Student: What is the starting design, and how does it sit on its target, a bacterial cyclic nucleotide-binding domain-containing protein?

Target: MAERIPHEPLLNVEKIRPIMDRISLFGGLSDLQLHSVFPLLKSVRYRAGETIFKQGDRPSYIYIVVSGKVRLAFDLQQHPLSETEFAPGASFGETSVIGIQAHCASTIAVEDTELAAMSREALMSIFAADKELFGLLTLNIAREASRRLHRADALLVEYARSQPCHLSSAAS

Starting binder: MSYEELREEIASLREEARELGEEDAEETLRFLEIALEAIVAALGDDDPETLEEIFELFARALSRIREYLEARRRARAS

Computed backbone of the complex, before any changes:
């Protein structure tokens, strides 16, 4: 199933105001810098149970949860390995910017969910206009991507230990 | 990997992607080159542990792209 194309501007800034402090991607940005970022965010909605992107897809956006909840799942035998959930203020899809879809997790809306989406192209437009803002945003994105990869690695180790047929638990 | 090694690997992979006509991979590598430089400039010397984690992130991304390009090369040769 193809990723939805976000079209609508995120016009209701009041939806983000309560979660602003939780959005790590905006860490260290001034009010003026945030003002430069908001016009680049697009809104997209998913109903409970809908897949945002599947393992193996080429995700095109970094997402921030505005409302609702998203779950990360490895699409292995319909038994997700990850219990990672993204609540309002959390972001995901950072690997689409860095090009690390390698761990190929699916994301599923747990309830009706609104996301703010930022494309790589939008991020590059910031580079043309404001290199300092671009540096701060890409640093924050990279920190989140690194955090997600370390968490994914830890979950894979736990999965390997729980699988009797792999015998990896004794290999340490 | 060091900063210099990452920069060299990105340049090498970009050339390989161009030779294979892999436009999406080349575009991603160009972004990684720009992003790496911008991140290093933004972070400076303030947090060497974060910088090391970011270098690891980039090394993993480049390893994935290398595997992809190697697979594409083998597919064209057969």
């Amino acid at each position: 199933m193809a990723e939805r194309i976000p079209h609508e501007p995120l016009l209701n800034v009041e939806k983000i105001r309560p979660i602003m402090d939780r959005i790590s991607l905006f860490g260290g940005l001034s009010d003026l810098q945030l003002h430069s970022v908001f016009p680049l965010l697009k809104s997209v909605r998913y109903r409970a149970g809908e897949t945002i992107f599947k393992q193996g897809d080429r995700p095109s956006y970094i997402y921030i949860v505005v409302s609702g909840k998203v779950r990360l799942a490895f699409d292995l035998q319909q038994h997700p390995l990850s219990e990672t959930e993204f609540a309002p203020g959390a972001s995901f899809g950072e690997t689409s910017v860095i090009g690390i879809q390698a761990h190929c997790a699916s994301t599923i809306a747990v309830e009706d969910t609104e996301l703010a989406a930022m494309s790589r192209e939008a991020l590059m437009s910031i580079f043309a206009a404001d290199k300092e803002l671009f540096g701060l945003l890409t640093l924050n994105i990279a920190r989140e991507a690194s955090r997600r990869l370390h968490r994914a690695d830890a979950l894979l180790v736990e999965y390997a230990r729980s699988q009797p047929c792999h015998l990896s638990s004794a290999a340490s | 990997m060091s900063y210099e090694e990452l920069r060299e690997e990105i340049a090498s992979l970009r050339e390989e992607a161009r030779e294979l006509g892999e436009e999406d991979a080349e575009e991603t590598l160009r972004f990684l080159e720009i992003a790496l430089e911008a991140i290093v400039a933004a972070l400076g010397d303030d947090d060497p542990e974060t910088l090391e984690e970011i270098f690891e992130l980039f090394a993993r991304a480049l390893s994935r792209i290398r595997e992809y390009l190697e697979a594409r090369r083998r597919a064209r040769a057969s």

Tutor: The structures here are models, so every binding effect is a prediction rather than a measurement. The 78-residue minibinder lays its second and third helices across a largely helical surface. Binder F31, I34, I39, I54 and L57 meet hydrophobic target residues, including V97, F134, L139 and A142. Binder D24 and R60 form salt bridges with target R58 and D153. Each mutant is compared with the parent, the best design so far.

Student: How does binder mutation I54E affect binding?

Tutor: Predicted binding suffers badly. I54, in helix 3, rests against target A142, and the mutant has no reliable pose. Burying a charge there is probably too costly.

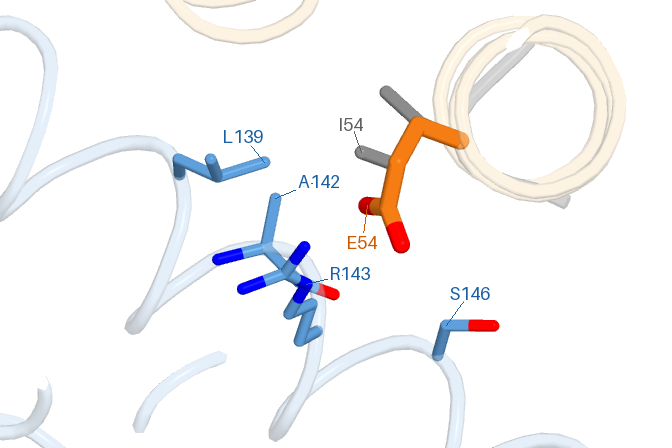
I54E overlaid on the parent's pose near target L139, A142, R143 and S146, with the old side chain gray, the new one orange and target residues blue. Throughout, dashed lines are the polar contacts of just the one model drawn; some don't hold up in repeat predictions, and the text doesn't count them.

Student: Is the target bound less tightly after E56Q?

Tutor: No, about equally tightly in the model. This helix 3 glutamate only grazes target H150, and glutamine makes no lasting contact, so the charge seems dispensable.

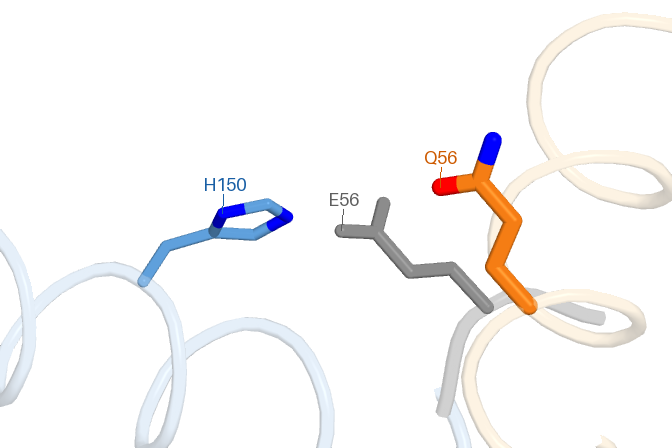
E56Q beside target H150.

Student: Does A42V improve the fit at the interface?

Tutor: Yes, predicted binding improves, and this becomes the parent. In helix 2, alanine touches target G135, while valine also reaches target L136. Glycine's lack of a side chain plausibly leaves room for the extra bulk, although binder L57 loses touch with target L149.

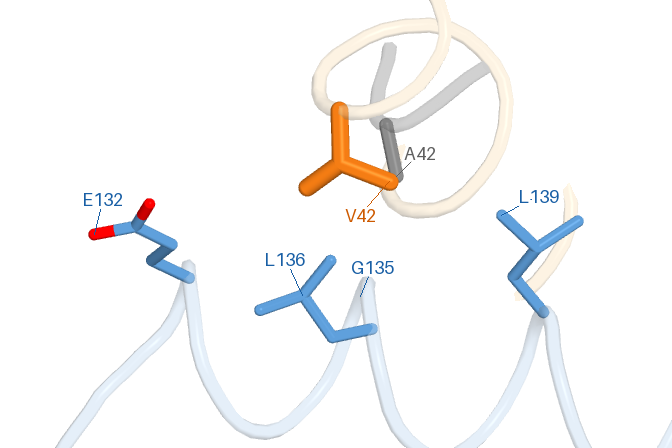
A42V beside target E132, G135, L136 and L139.

Student: Does L43A make it bind better?

Tutor: No, computed binding stays about the same, so L43 remains. This helix 2 leucine lies against target L139, which alanine hardly reaches. That contact appears to matter little.

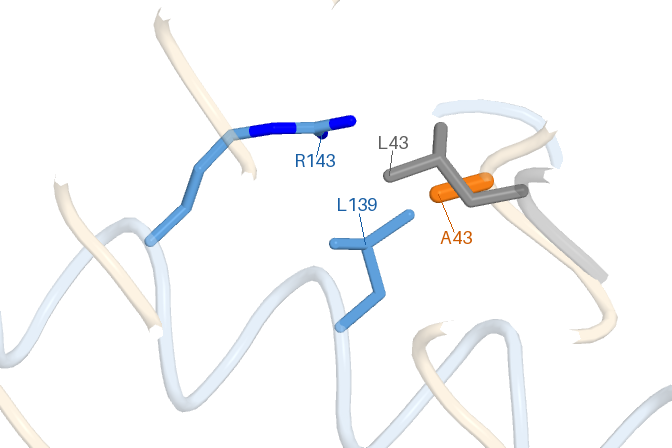
L43A beside target L139 and R143.

Student: What does D24E/A61L do to the strength of the complex?

Tutor: It is predicted to strengthen it, and both mutations are carried forward. In this parent, D24 in helix 2 has no steady hold on the target, whereas the longer glutamate forms a salt bridge with target R58. In helix 3, A61 only brushes target I98 and I100, while leucine settles against I98. Either mutation could account for the gain.

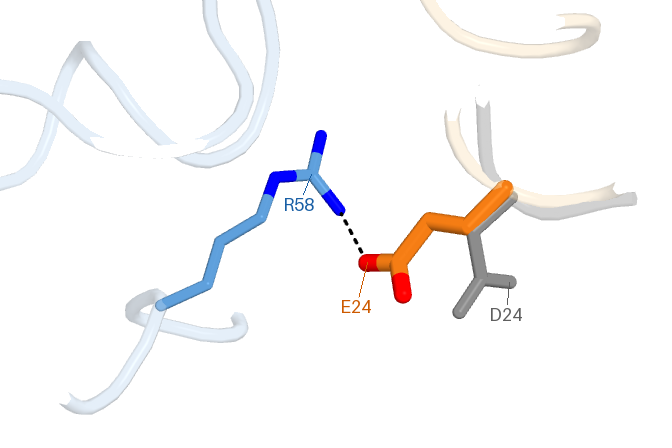
D24E beside target R58.

Student: How does V42I/R64H fare against the parent?

Tutor: About equally in the predictions, so neither is kept. Isoleucine meets the same target residues as valine: E132, G135 and L136. In helix 3, R64 skims target Q101 and L149, while histidine hydrogen-bonds to Q101. Even with a new salt bridge from binder E27 to target R120, there is no net benefit.

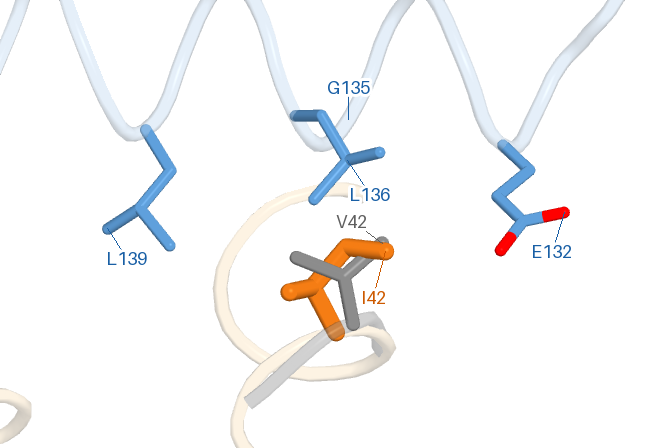
V42I beside target E132, G135, L136 and L139.

Student: How would you characterise the effect of E24Q?

Tutor: Modelled binding suffers greatly. Glutamine still lies against target R58, but a hydrogen bond replaces the salt bridge. The two side chains are nearly the same shape, which points to the negative charge as what counts.

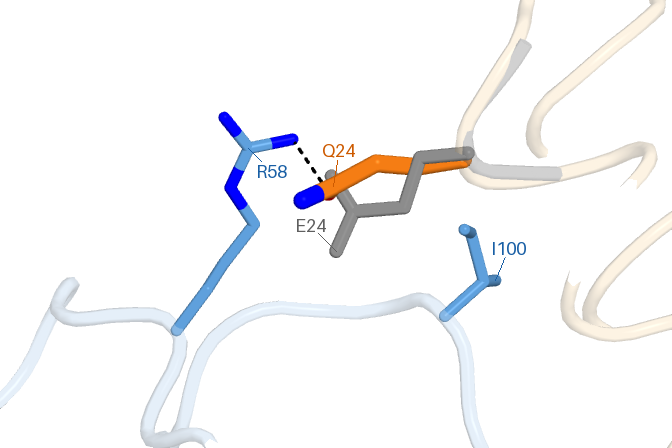
E24Q beside target R58 and I100.

Student: Does R64D loosen the hold on the target?

Tutor: No, the hold is predicted to tighten, making this the parent. Arginine has only glancing contacts, whereas aspartate makes a backbone hydrogen bond with target Q101. Binder A25 also comes against target I100. The shorter side chain may let the binder sit more snugly on that loop.

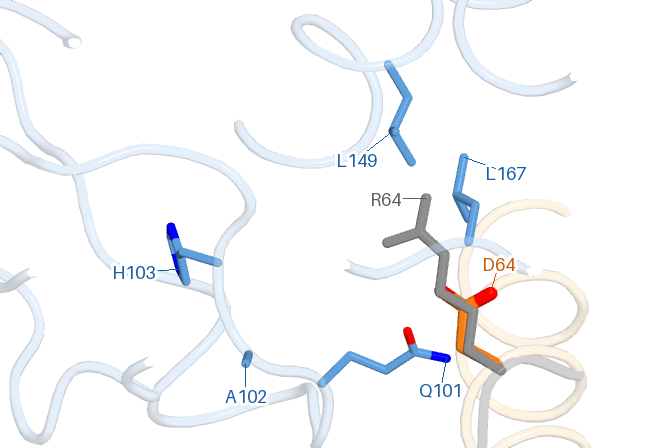
R64D beside target Q101, A102, H103, L149 and L167.

Student: Does A25W/A38S make the surfaces more complementary?

Tutor: No, predicted binding worsens. Both sit in helix 2. Position 25 trades target I100 for G99 and Q101, and binder D64 loses its hydrogen bond. Serine keeps alanine's contact with target F134. Tryptophan may crowd the loop, or a hydroxyl may suit the aromatic ring poorly, but the pair cannot tell us which.

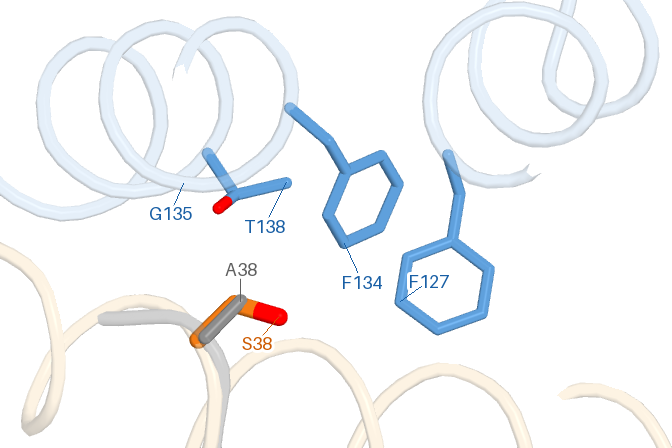
A38S beside target F127, F134, G135 and T138.

Student: Is I34F a better binder?

Tutor: No, expected binding is about the same, so I34 stays. Phenylalanine retains isoleucine's contacts from helix 2 to target F127 and F134, and adds target M124. The patch seems to accept a larger hydrophobic group without rewarding it.

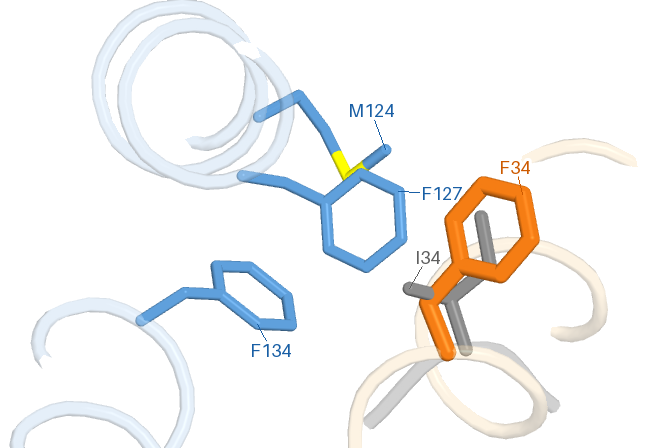
I34F beside target M124, F127 and F134.

Student: What happens to the complex with E24S/D64N?

Tutor: It weakens in the model. Serine scarcely reaches target R58, giving up the salt bridge and the contact with target I100. Asparagine loses aspartate's hydrogen bond with target Q101. The loss at 24 agrees with E24Q, though either mutation may contribute.

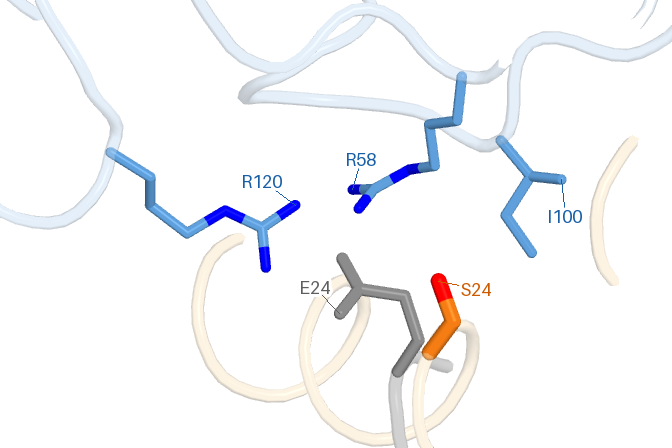
E24S beside target R58, I100 and R120.

Student: How does I39H/T50V compare with the parent?

Tutor: It is predicted to fare far worse, with no dependable pose. In the parent, I39 in helix 2 nestles against target T138 and L139, and T50 in helix 3 meets target R143. Polar histidine may disrupt the hydrophobic packing, but losing threonine's hydroxyl could matter too.

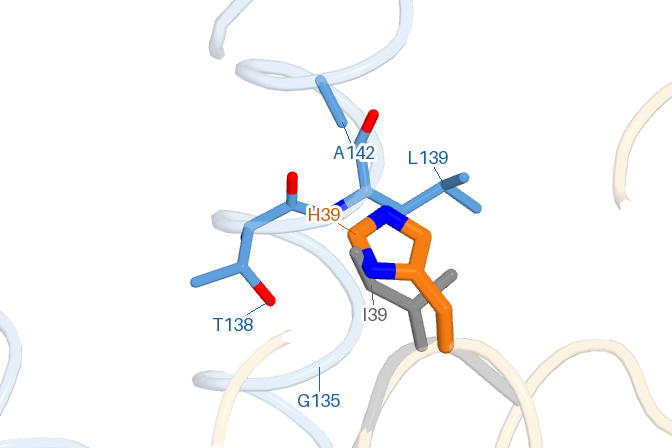
I39H overlaid on the parent's pose near target G135, T138, L139 and A142.

Student: What effect does L57S have on binding?

Tutor: Computed binding suffers severely. Leucine covers target A142 and A145, while serine merely grazes target S146. Binder T50 also loses target R143, and binder R60 its salt bridge with target D153. Those small alanines probably need a sizeable nonpolar partner to seat helix 3.

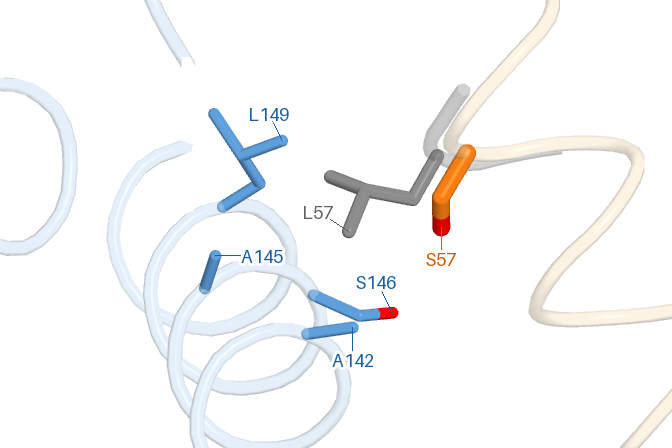
L57S beside target A142, A145, S146 and L149.

Student: Is the target held less tightly after F31M/L61Y?

Tutor: Yes, less tightly by prediction. From helix 2, F31 spans target V97, R120, L123, M124, F134 and T138. Methionine keeps only R120 and M124, and binder T28 loses its hydrogen bond to R120. Tyrosine touches target I98, as leucine does. The missing phenylalanine ring is the likelier cause, but it isn't tested alone.

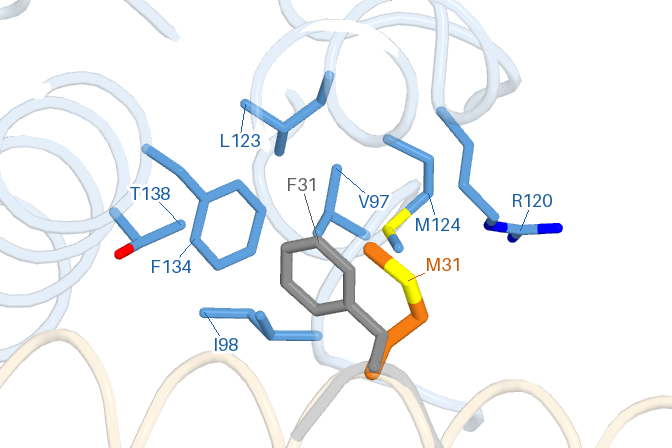
F31M beside target V97, I98, R120, L123, M124, F134 and T138.

Student: Does L57R improve the fit?

Tutor: No, predicted binding is much worse, and no convincing pose emerges. A long, charged side chain presumably cannot take leucine's place against target A142 and A145.

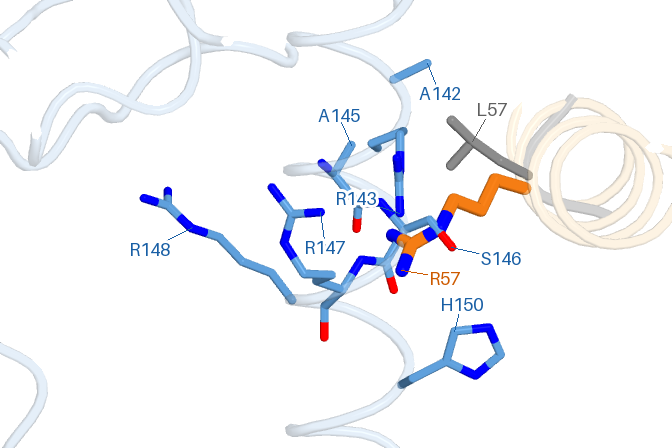
L57R overlaid on the parent's pose near target A142, R143, A145, S146, R147, R148 and H150.

Student: Does L57N help it bind?

Tutor: No, it is expected to bind far worse. Asparagine hydrogen-bonds to the backbone of target A142 and touches target S146, but loses leucine's packing on the alanines. It is close to leucine in size, so together with serine and arginine it suggests that this spot needs hydrophobicity.

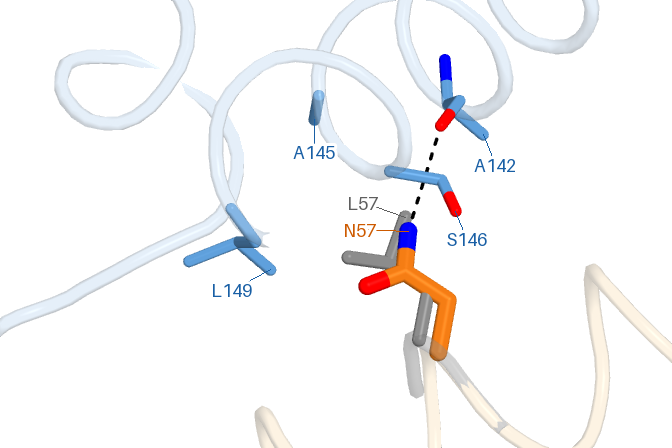
L57N beside target A142, A145, S146 and L149.

Student: What does A25I/D64H do to the complex?

Tutor: It greatly weakens it in the model. Isoleucine still touches target I100, histidine makes a hydrogen bond to target Q101 in place of aspartate's backbone one, and binder F31 loses target T138. These modest shifts don't explain so large a drop, and neither mutation can be singled out.

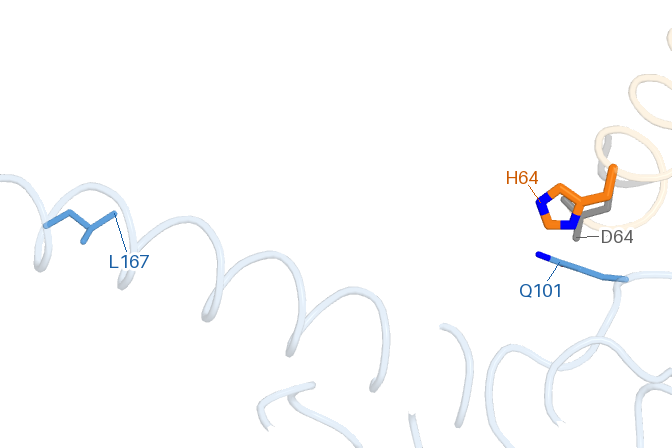
D64H beside target Q101 and L167.

Student: Which design comes out best overall?

Tutor: The one carrying D24E/A42V/A61L/R64D. It is predicted to bind far better than the start, with a confidently modelled interface.

Final binder: MSYEELREEIASLREEARELGEEEAEETLRFLEIALEAIVAVLGDDDPETLEEIFELFARLLSDIREYLEARRRARAS

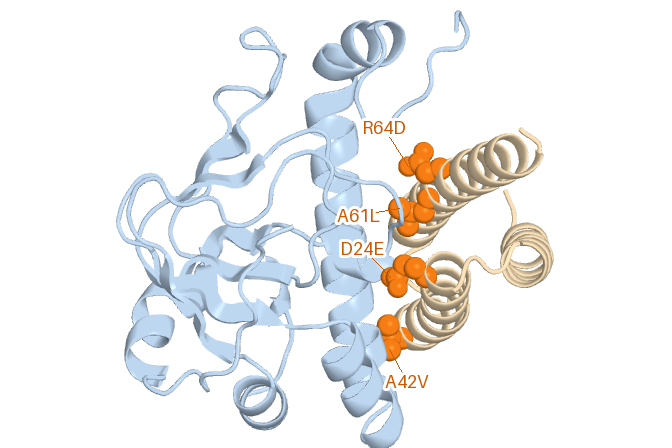
The final complex, with the target pale blue, the binder pale orange and side chains that differ from the start as orange spheres.

Student: So what does this target want from a binder?

Tutor: The predictions favor a hydrophobic center with well-placed acids at the edge. Binder L57 and I54 should stay nonpolar against target A142 and its neighbors, and valine suits position 42 over target G135 and L136. Binder E24 needs its charge to pair with target R58, and D64 is favored beside target Q101.

Paired mutations give weaker support for keeping the binder's aromatic F31, hydrophobic I39, leucine at 61 and small alanines at 25 and 38. Positions 34, 43 and 56 tolerate the substitutions tried. Above all, the predictions argue against neutralizing E24, putting a charge at 54, or trading L57's hydrophobic packing for a polar group, even one that makes a hydrogen bond.